Tuning a minibinder against a HIT domain-containing protein

Target, a HIT domain-containing protein: MSDCIFCKIIAGEIPASKVYEDEQVLAFLDISQVTLGHTLVVPKEHYRNLLEMDATSASQLFAQVPKVAQKVMKVTKAAGMNIISNCEEVAGQTVFHTHVHLVPRYSADDDLKIDFIAHEPDFDKLAQVAETIKNA

Starting minibinder, 78 residues: GDASMDAFLAPFNLKQFSDLLKSYIEIYEILLRTGRIKEDPELDRLAEESKSATSEEALKEIFKRFFKAMRRHGDMLQ

This is the structural model for those sequences.
């Protein structure tokens, strides 16, 4: 809130390279530029992350995410994009104000590295987990 | 480069540099606590230097070095 760096950017207390703004959403360049054109899209209202957001606020945010992403893709001529929002420290969140990374991709060897470990399918367990989530 | 960073930081005043640097120091502390990076003596030294810096130019230089040293730790997606 008062100590949130994104809230300070939204309030105009800290400069940013803004690329879109309306009453509910701000988009600005991440200064790290993991890849050229790396952009953050944030709700102006402070939520810790997507897991805290109500449906209306989340819908307003995600109405703009694809539009900003399309502009970034057009300008950068990127071959693709990762759209990432980290929720909680275990997933890599370090600023606790909801933000969506738009990371343009130019090749498999560019500066964003994402590693996964795939497992053998277990279709009985898969069906069981899906039923559990559905009935939560 | 340094020239593009200087242009980006040019409109920042003393309070804004302090707030920006404080945010990056907090990011570093979270990354340490969660085991995503190892302790970095240069980042520790720069965080300590920031406590006594009293000018926009001093804080700007500390931030530039801090940001550059943080990049040594790879992808810092928040």
């Amino acid at each position: 809130m008062s100590d949130c760096i994104f809230c300070k950017i939204i309030a105009g207390e800290i400069p940013a390279s803004k690329v879109y703004e309306d009453e509910q959403v701000l988009a600005f360049l991440d200064i790290s530029q993991v890849t050229l054109g790396h952009t953050l899209v944030v709700p102006k209202e402070h939520y810790r992350n997507l897991l805290e957001m109500d449906a209306t606020s989340a819908s307003q945010l995600f109405a703009q995410v694809p539009k900003v992403a399309q502009k970034v893709m057009k300008v950068t001529k990127a071959a693709g994009m990762n759209i990432i929002s980290n929720c909680e420290e275990v997933a890599g969140q370090t600023v606790f104000h909801t933000h969506v990374h738009l990371v343009p991709r130019y090749s498999a060897d560019d500066d964003l590295k994402i590693d996964f470990i795939a497992h053998e399918p277990d279709f009985d367990k898969l069906a069981q987990v899906a039923e559990t989530i559905k009935n939560a | 480069g340094d020239a593009s960073m200087d242009a980006f930081l040019a409109p920042f005043n003393l309070k804004q540099f302090s707030d920006l640097l404080k945010s990056y120091i907090e990011i570093y502390e979270i990354l340490l606590r969660t085991g995503r990076i190892k302790e970095d003596p240069e980042l520790d030294r720069l965080a300590e230097e920031s406590k006594s810096a009293t000018s926009e130019e001093a804080l700007k230089e500390i931030f530039k070095r801090f940001f550059k040293a943080m990049r040594r730790h790879g992808d810092m997606l928040q």

All structures and binding effects described here are predicted by computation, and none is measured.

The site consists mostly of target loops. Binder helix 2 runs from target E13 and P15, past target K8 and I5, to target T94, V95 and E89, while the binder's C-terminal tail reaches target H99 and H101. Each variant is built on and compared with the current lead, initially the starting design. Residues belong to the binder unless marked as the target's.

Q: What do L20Y in helix 2 and L77P in the tail do together?

A: They are predicted to weaken binding. L20 grazes target I5 and I14, and L77 rests against target H101 and L112, but the variant cannot be placed reliably. Tyrosine may crowd the interface, or proline may restrict the tail's backbone.

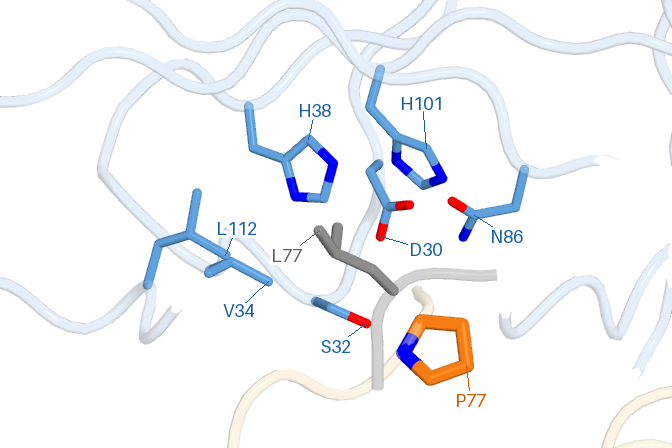
L77P, overlaid on the lead's pose near target V34, H101 and L112, with the old side chain gray, the new one orange and target residues blue. In every panel, a dashed line is a polar contact in that particular model; the text counts only contacts that most of the models share.

Q: How does D75Y, also in the tail, fare?

A: Computed binding is about the same. The aspartate only brushes target V34, and the larger tyrosine finds no lasting partner. The lead stays.

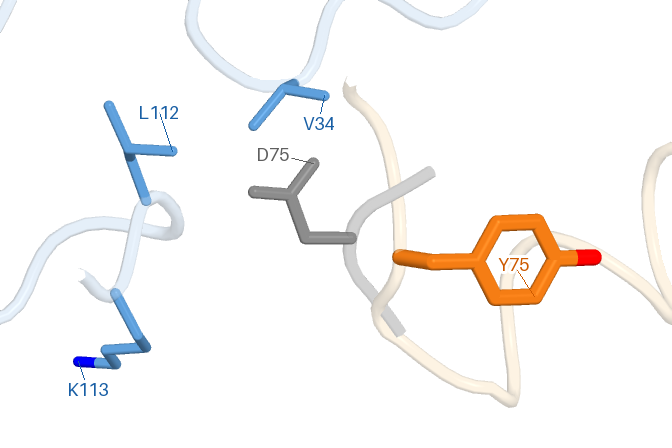
D75Y beside target V34, L112 and K113.

Q: What about F8N in helix 1 with Q16V in helix 2?

A: This variant is predicted to bind far more weakly. F8 lies against target I31, while Q16 touches target P15 and hydrogen-bonds to the backbone of target E13. The variant's pose is uncertain. Asparagine gives up hydrophobic surface, and valine loses the hydrogen-bonding group and suits helices poorly, so either could contribute.

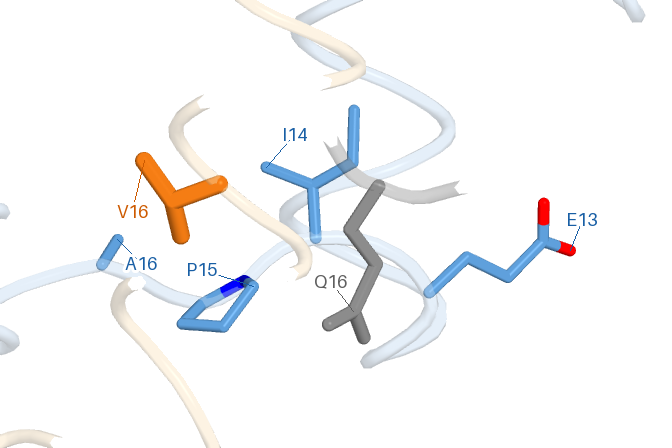
Q16V, overlaid on the lead's pose near target E13, I14 and P15.

Q: What follows from T34R, at the end of helix 2?

A: Computed binding goes down. T34 sits against target E89, which already forms a salt bridge with binder R33. The variant has no dependable pose, but a long, positive side chain may fit poorly between R33 and R36 despite the nearby acid.

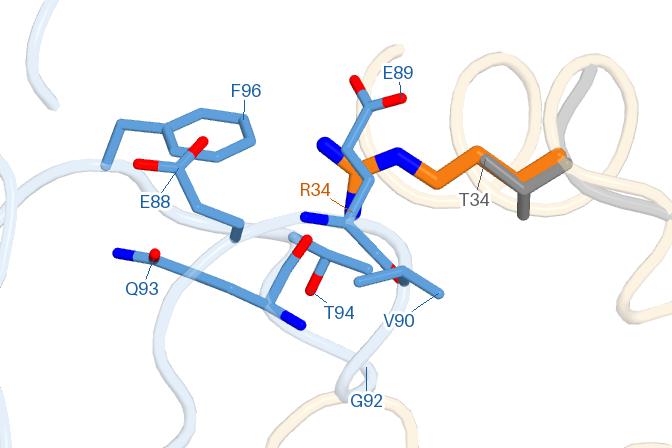
T34R, overlaid on the lead's pose near target E89, V90 and G92.

Q: What happens with L77I in the tail?

A: Predicted binding holds about level. Isoleucine keeps leucine's contacts with target H101 and L112, adds target V34 and I84, and hydrogen-bonds through its backbone to target N86. The extra contacts bring no clear benefit, and L77 stays.

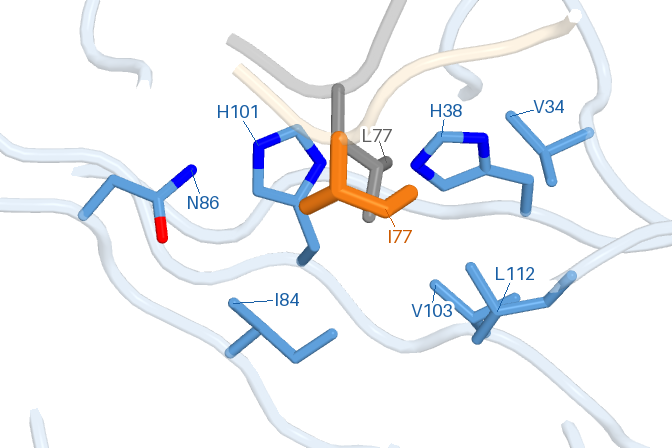
L77I among target V34, I84, N86, H101 and L112.

Q: How does Q16L fare alongside R36T, in the loop after helix 2?

A: The variant is expected to be a much weaker binder. In the lead, Q16 hydrogen-bonds to the target backbone at E13, and R36 does so at target E89 and V90. No reliable pose emerges. Leucine cannot make such a bond and threonine may be too short, but their effects are not separated.

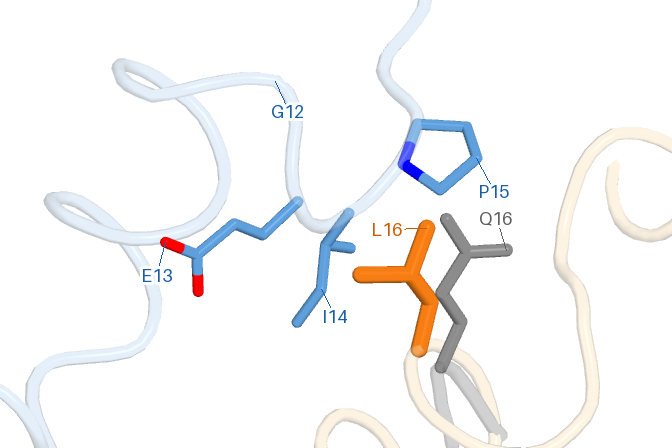
Q16L, overlaid on the lead's pose near target E13, I14 and P15.

Q: What does Y24L do, midway along helix 2?

A: It is predicted to weaken binding. The tyrosine leans on target I31. Leucine is also hydrophobic, and its branched shape may fit less well, but without a trustworthy pose the cause remains open.

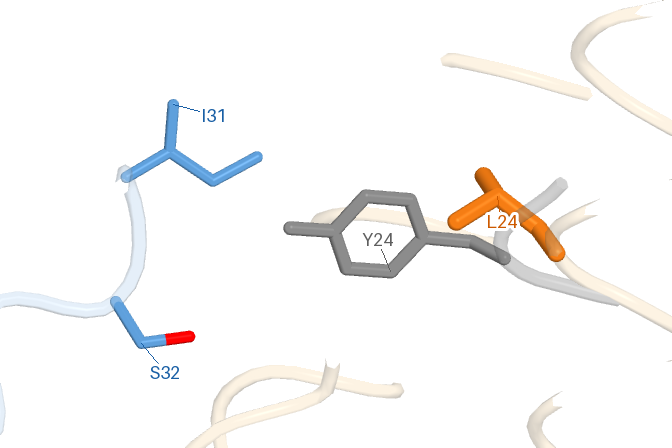
Y24L beside target I31 and S32.

Q: And D44Q, in helix 3?

A: Computed binding is essentially unchanged. Neither side chain makes a steady contact with the target, which probably explains why removing the charge matters little. D44 stays.

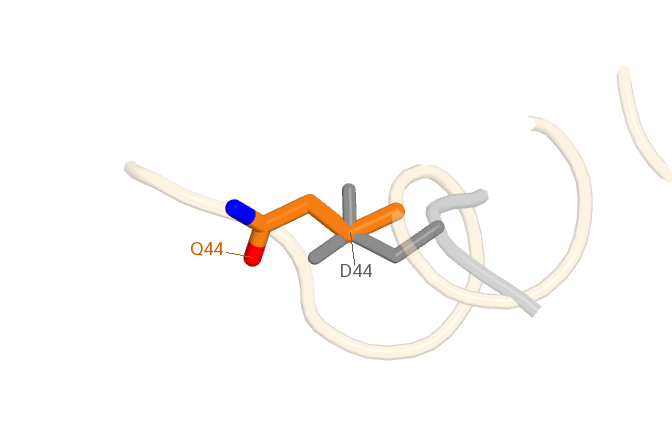
D44Q, with no target residue close enough to draw.

Q: What is the effect of F63I in helix 4?

A: The variant scores below the current lead. F63 only skims target I31, and the variant's placement is uncertain, so direct contacts explain little. The ring may instead support the binder's own helix packing.

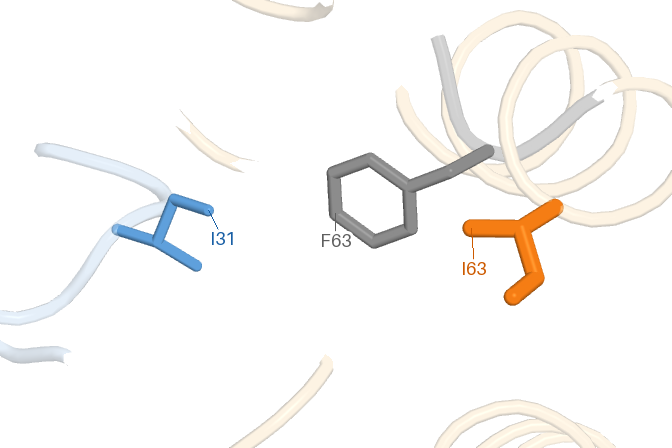
F63I near target I31.

Q: What comes of pairing Q16A with Q78I, at the C-terminus?

A: The variant is predicted to bind far more tightly and becomes the current lead. A16 gives up the hydrogen bond to target E13 and settles against target I14. The backbone of residue 78 keeps its bond to target H99 and adds one to target T94, while binder R71 gains one to the backbone of target S32. A small residue at 16 may let the helix sit closer than valine or leucine would, though neither substitution can be credited alone.

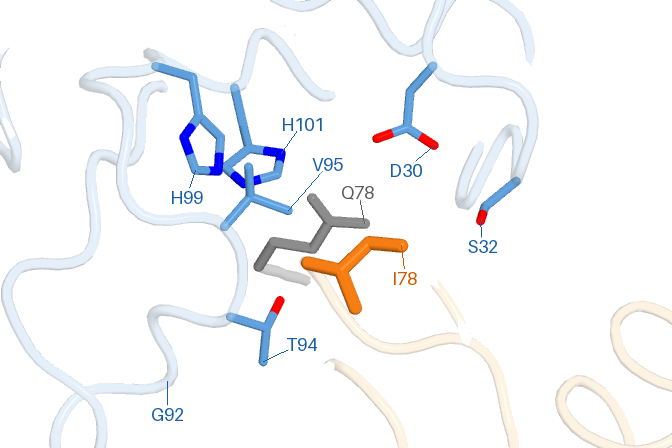
Q78I among target T94, V95 and H99.

Q: On this lead, what do L20F and I78N do?

A: Computed binding goes down sharply. Residue 20 shifts from target I5 to target I14. N78 adds backbone-to-backbone hydrogen bonds with target T94 and V95, yet binder I30, R36 and L77 lose contacts with target F96, E89 and V34, respectively. The larger ring may displace helix 2, or the tail may miss its hydrophobic end.

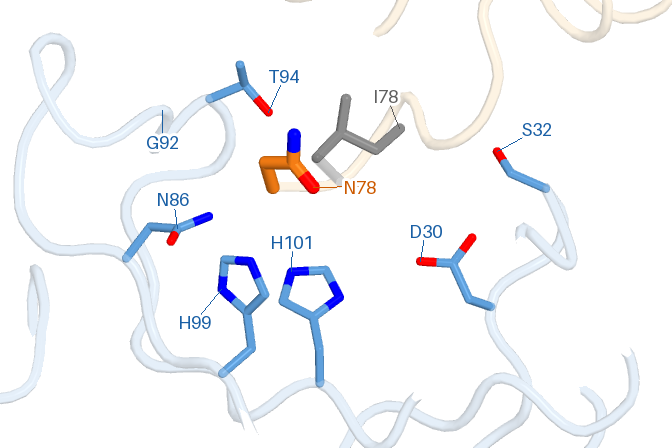
I78N among target T94, H99 and H101.

Q: How about F12W, in the loop before helix 2, with F67W in helix 4?

A: The pair is predicted to weaken binding greatly. Like the phenylalanines, W12 meets target I14 and P15, and W67 meets target I31 and S32. Elsewhere R36 gains contact with target G92, but R71 loses its bond to target S32 and L77 leaves target V34. The bulkier rings may disturb the fit around them.

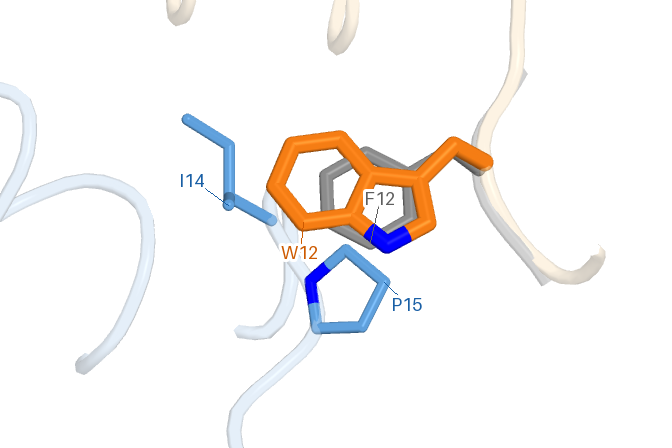
F12W beside target I14 and P15.

Q: What does L31K in helix 2 do?

A: It is predicted to strengthen binding, and it joins the current lead. Lysine lies against target T94 as leucine does, probably through its hydrocarbon stem. The tail rearranges: M76 meets target S32, and I78 reaches target F6 and forms a backbone-to-backbone hydrogen bond with target T94. R71 loses its bond to target S32, and L77 leaves target V34 and L112. The gain may come from the reseated tail, as no new salt bridge appears.

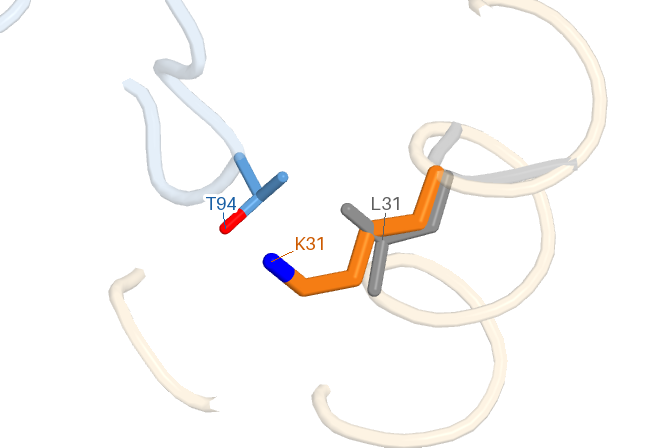
L31K beside target T94.

Q: What happens with A16S and S18D, both in helix 2?

A: The variant scores about level with the current lead and is not kept. Serine, nearly as small as alanine, preserves the contact with target I14. Residue 18 has no lasting target partner in either form.

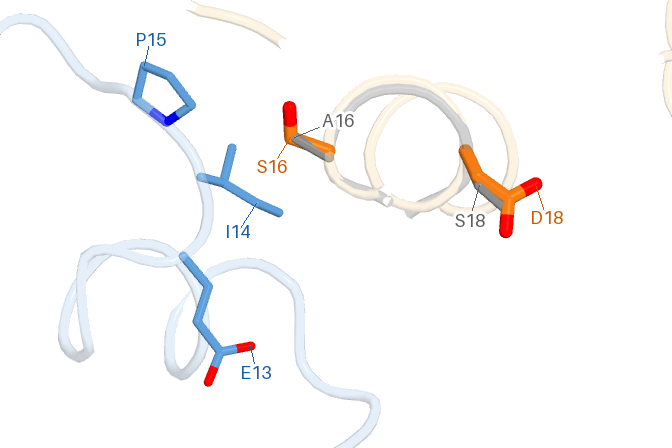
A16S and S18D near target E13, I14 and P15.

Q: How does Y24A fare?

A: Computed binding hardly moves, and Y24 stays. Alanine loses the contact with target I31, so the ring appears dispensable in this lead. The earlier drop with leucine may reflect its shape or the different background sequence.

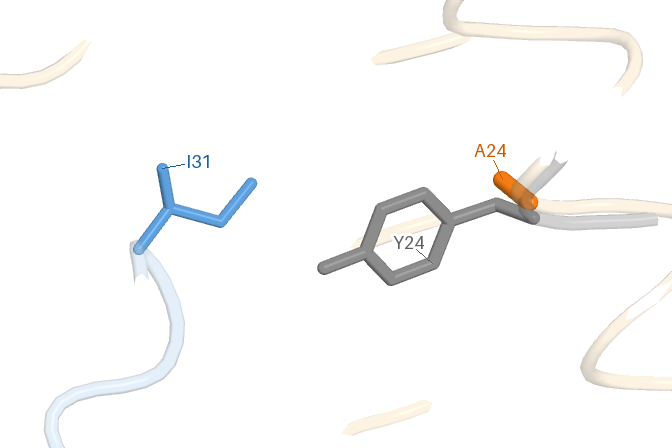
Y24A near target I31.

Q: What do F12I and T34K do in combination?

A: The variant is predicted to bind much more weakly. I12 still touches target I14 and P15, and K34 touches target E89 without forming a salt bridge. F8 gains target P15, but A16 loses target I14 and Y24 loses target I31, suggesting a shifted helix. The result echoes T34R, although losing the ring at 12 could also be responsible.

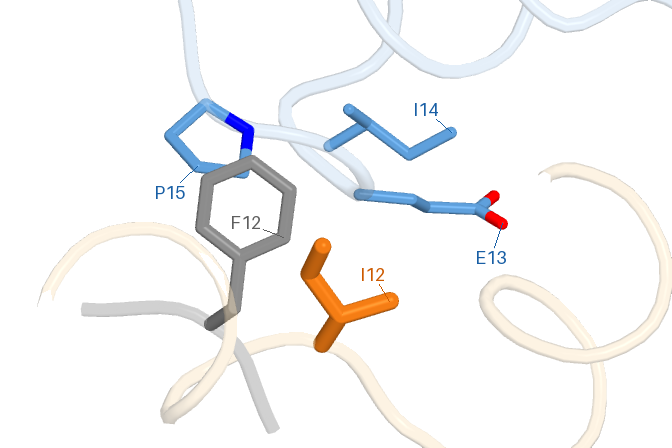
F12I beside target E13, I14 and P15.

Q: What is the effect of I30V in helix 2?

A: Predicted binding stays about the same, and I30 is retained. The shorter valine holds on to target E89 and T94 but no longer reaches target F96, a contact that seems to matter little.

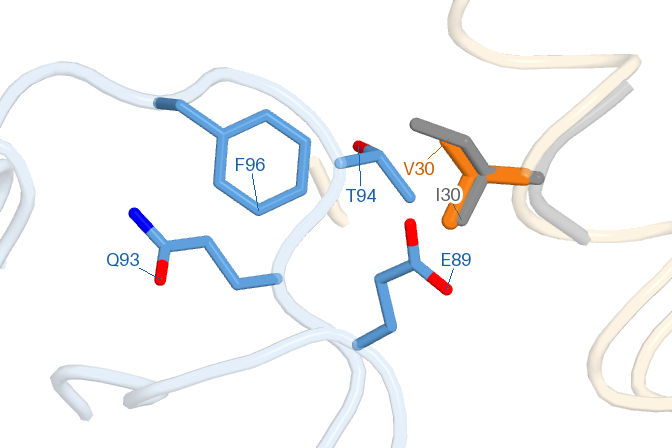
I30V among target E89, T94 and F96.

The best design of the series carries Q16A, L31K and Q78I. It has a confidently modelled interface and is predicted to bind far more tightly than the start.

Final sequence: GDASMDAFLAPFNLKAFSDLLKSYIEIYEIKLRTGRIKEDPELDRLAEESKSATSEEALKEIFKRFFKAMRRHGDMLI

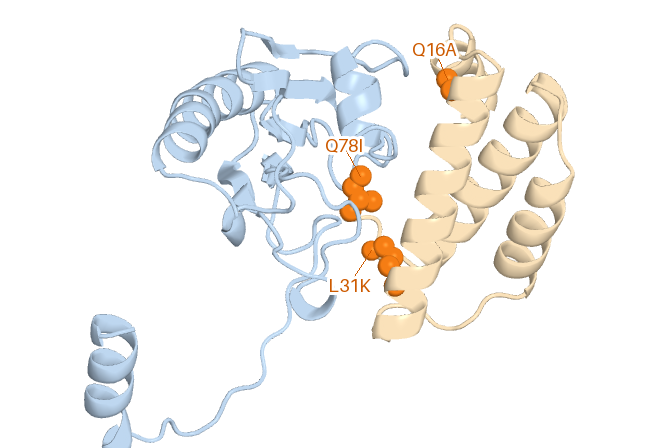
The final complex, with the target pale blue, the binder pale orange and the side chains of Q16A, L31K and Q78I as orange spheres.

The predictions favor a binder that covers this target's hydrophobic patches with closely fitting side chains: F8 and F67 on target I31, F12 on target I14 and P15, and I27 and I30 around target T94. Polar contacts flank these, with salt bridges from D19 to target K8 and from R33 to target E89, neither varied here, and a hydrogen bond from R36 to the backbone of target V90. The best-scoring designs combine alanine or serine at 16, lysine at 31 and isoleucine at 78, whose backbone bonds to target T94 and H99. Leucine or isoleucine serves at 77, and isoleucine or valine at 30.

The predictions disfavor T34R, Y24L and F63I individually. Less certainly, because they appear only in pairs, they also disfavor aromatic rings at 20, replacements for the phenylalanines at 8, 12 and 67, valine or leucine at 16, lysine at 34, threonine at 36, proline at 77 and asparagine at 78. On this surface, added bulk or extra contacts alone are no guarantee of tighter predicted binding.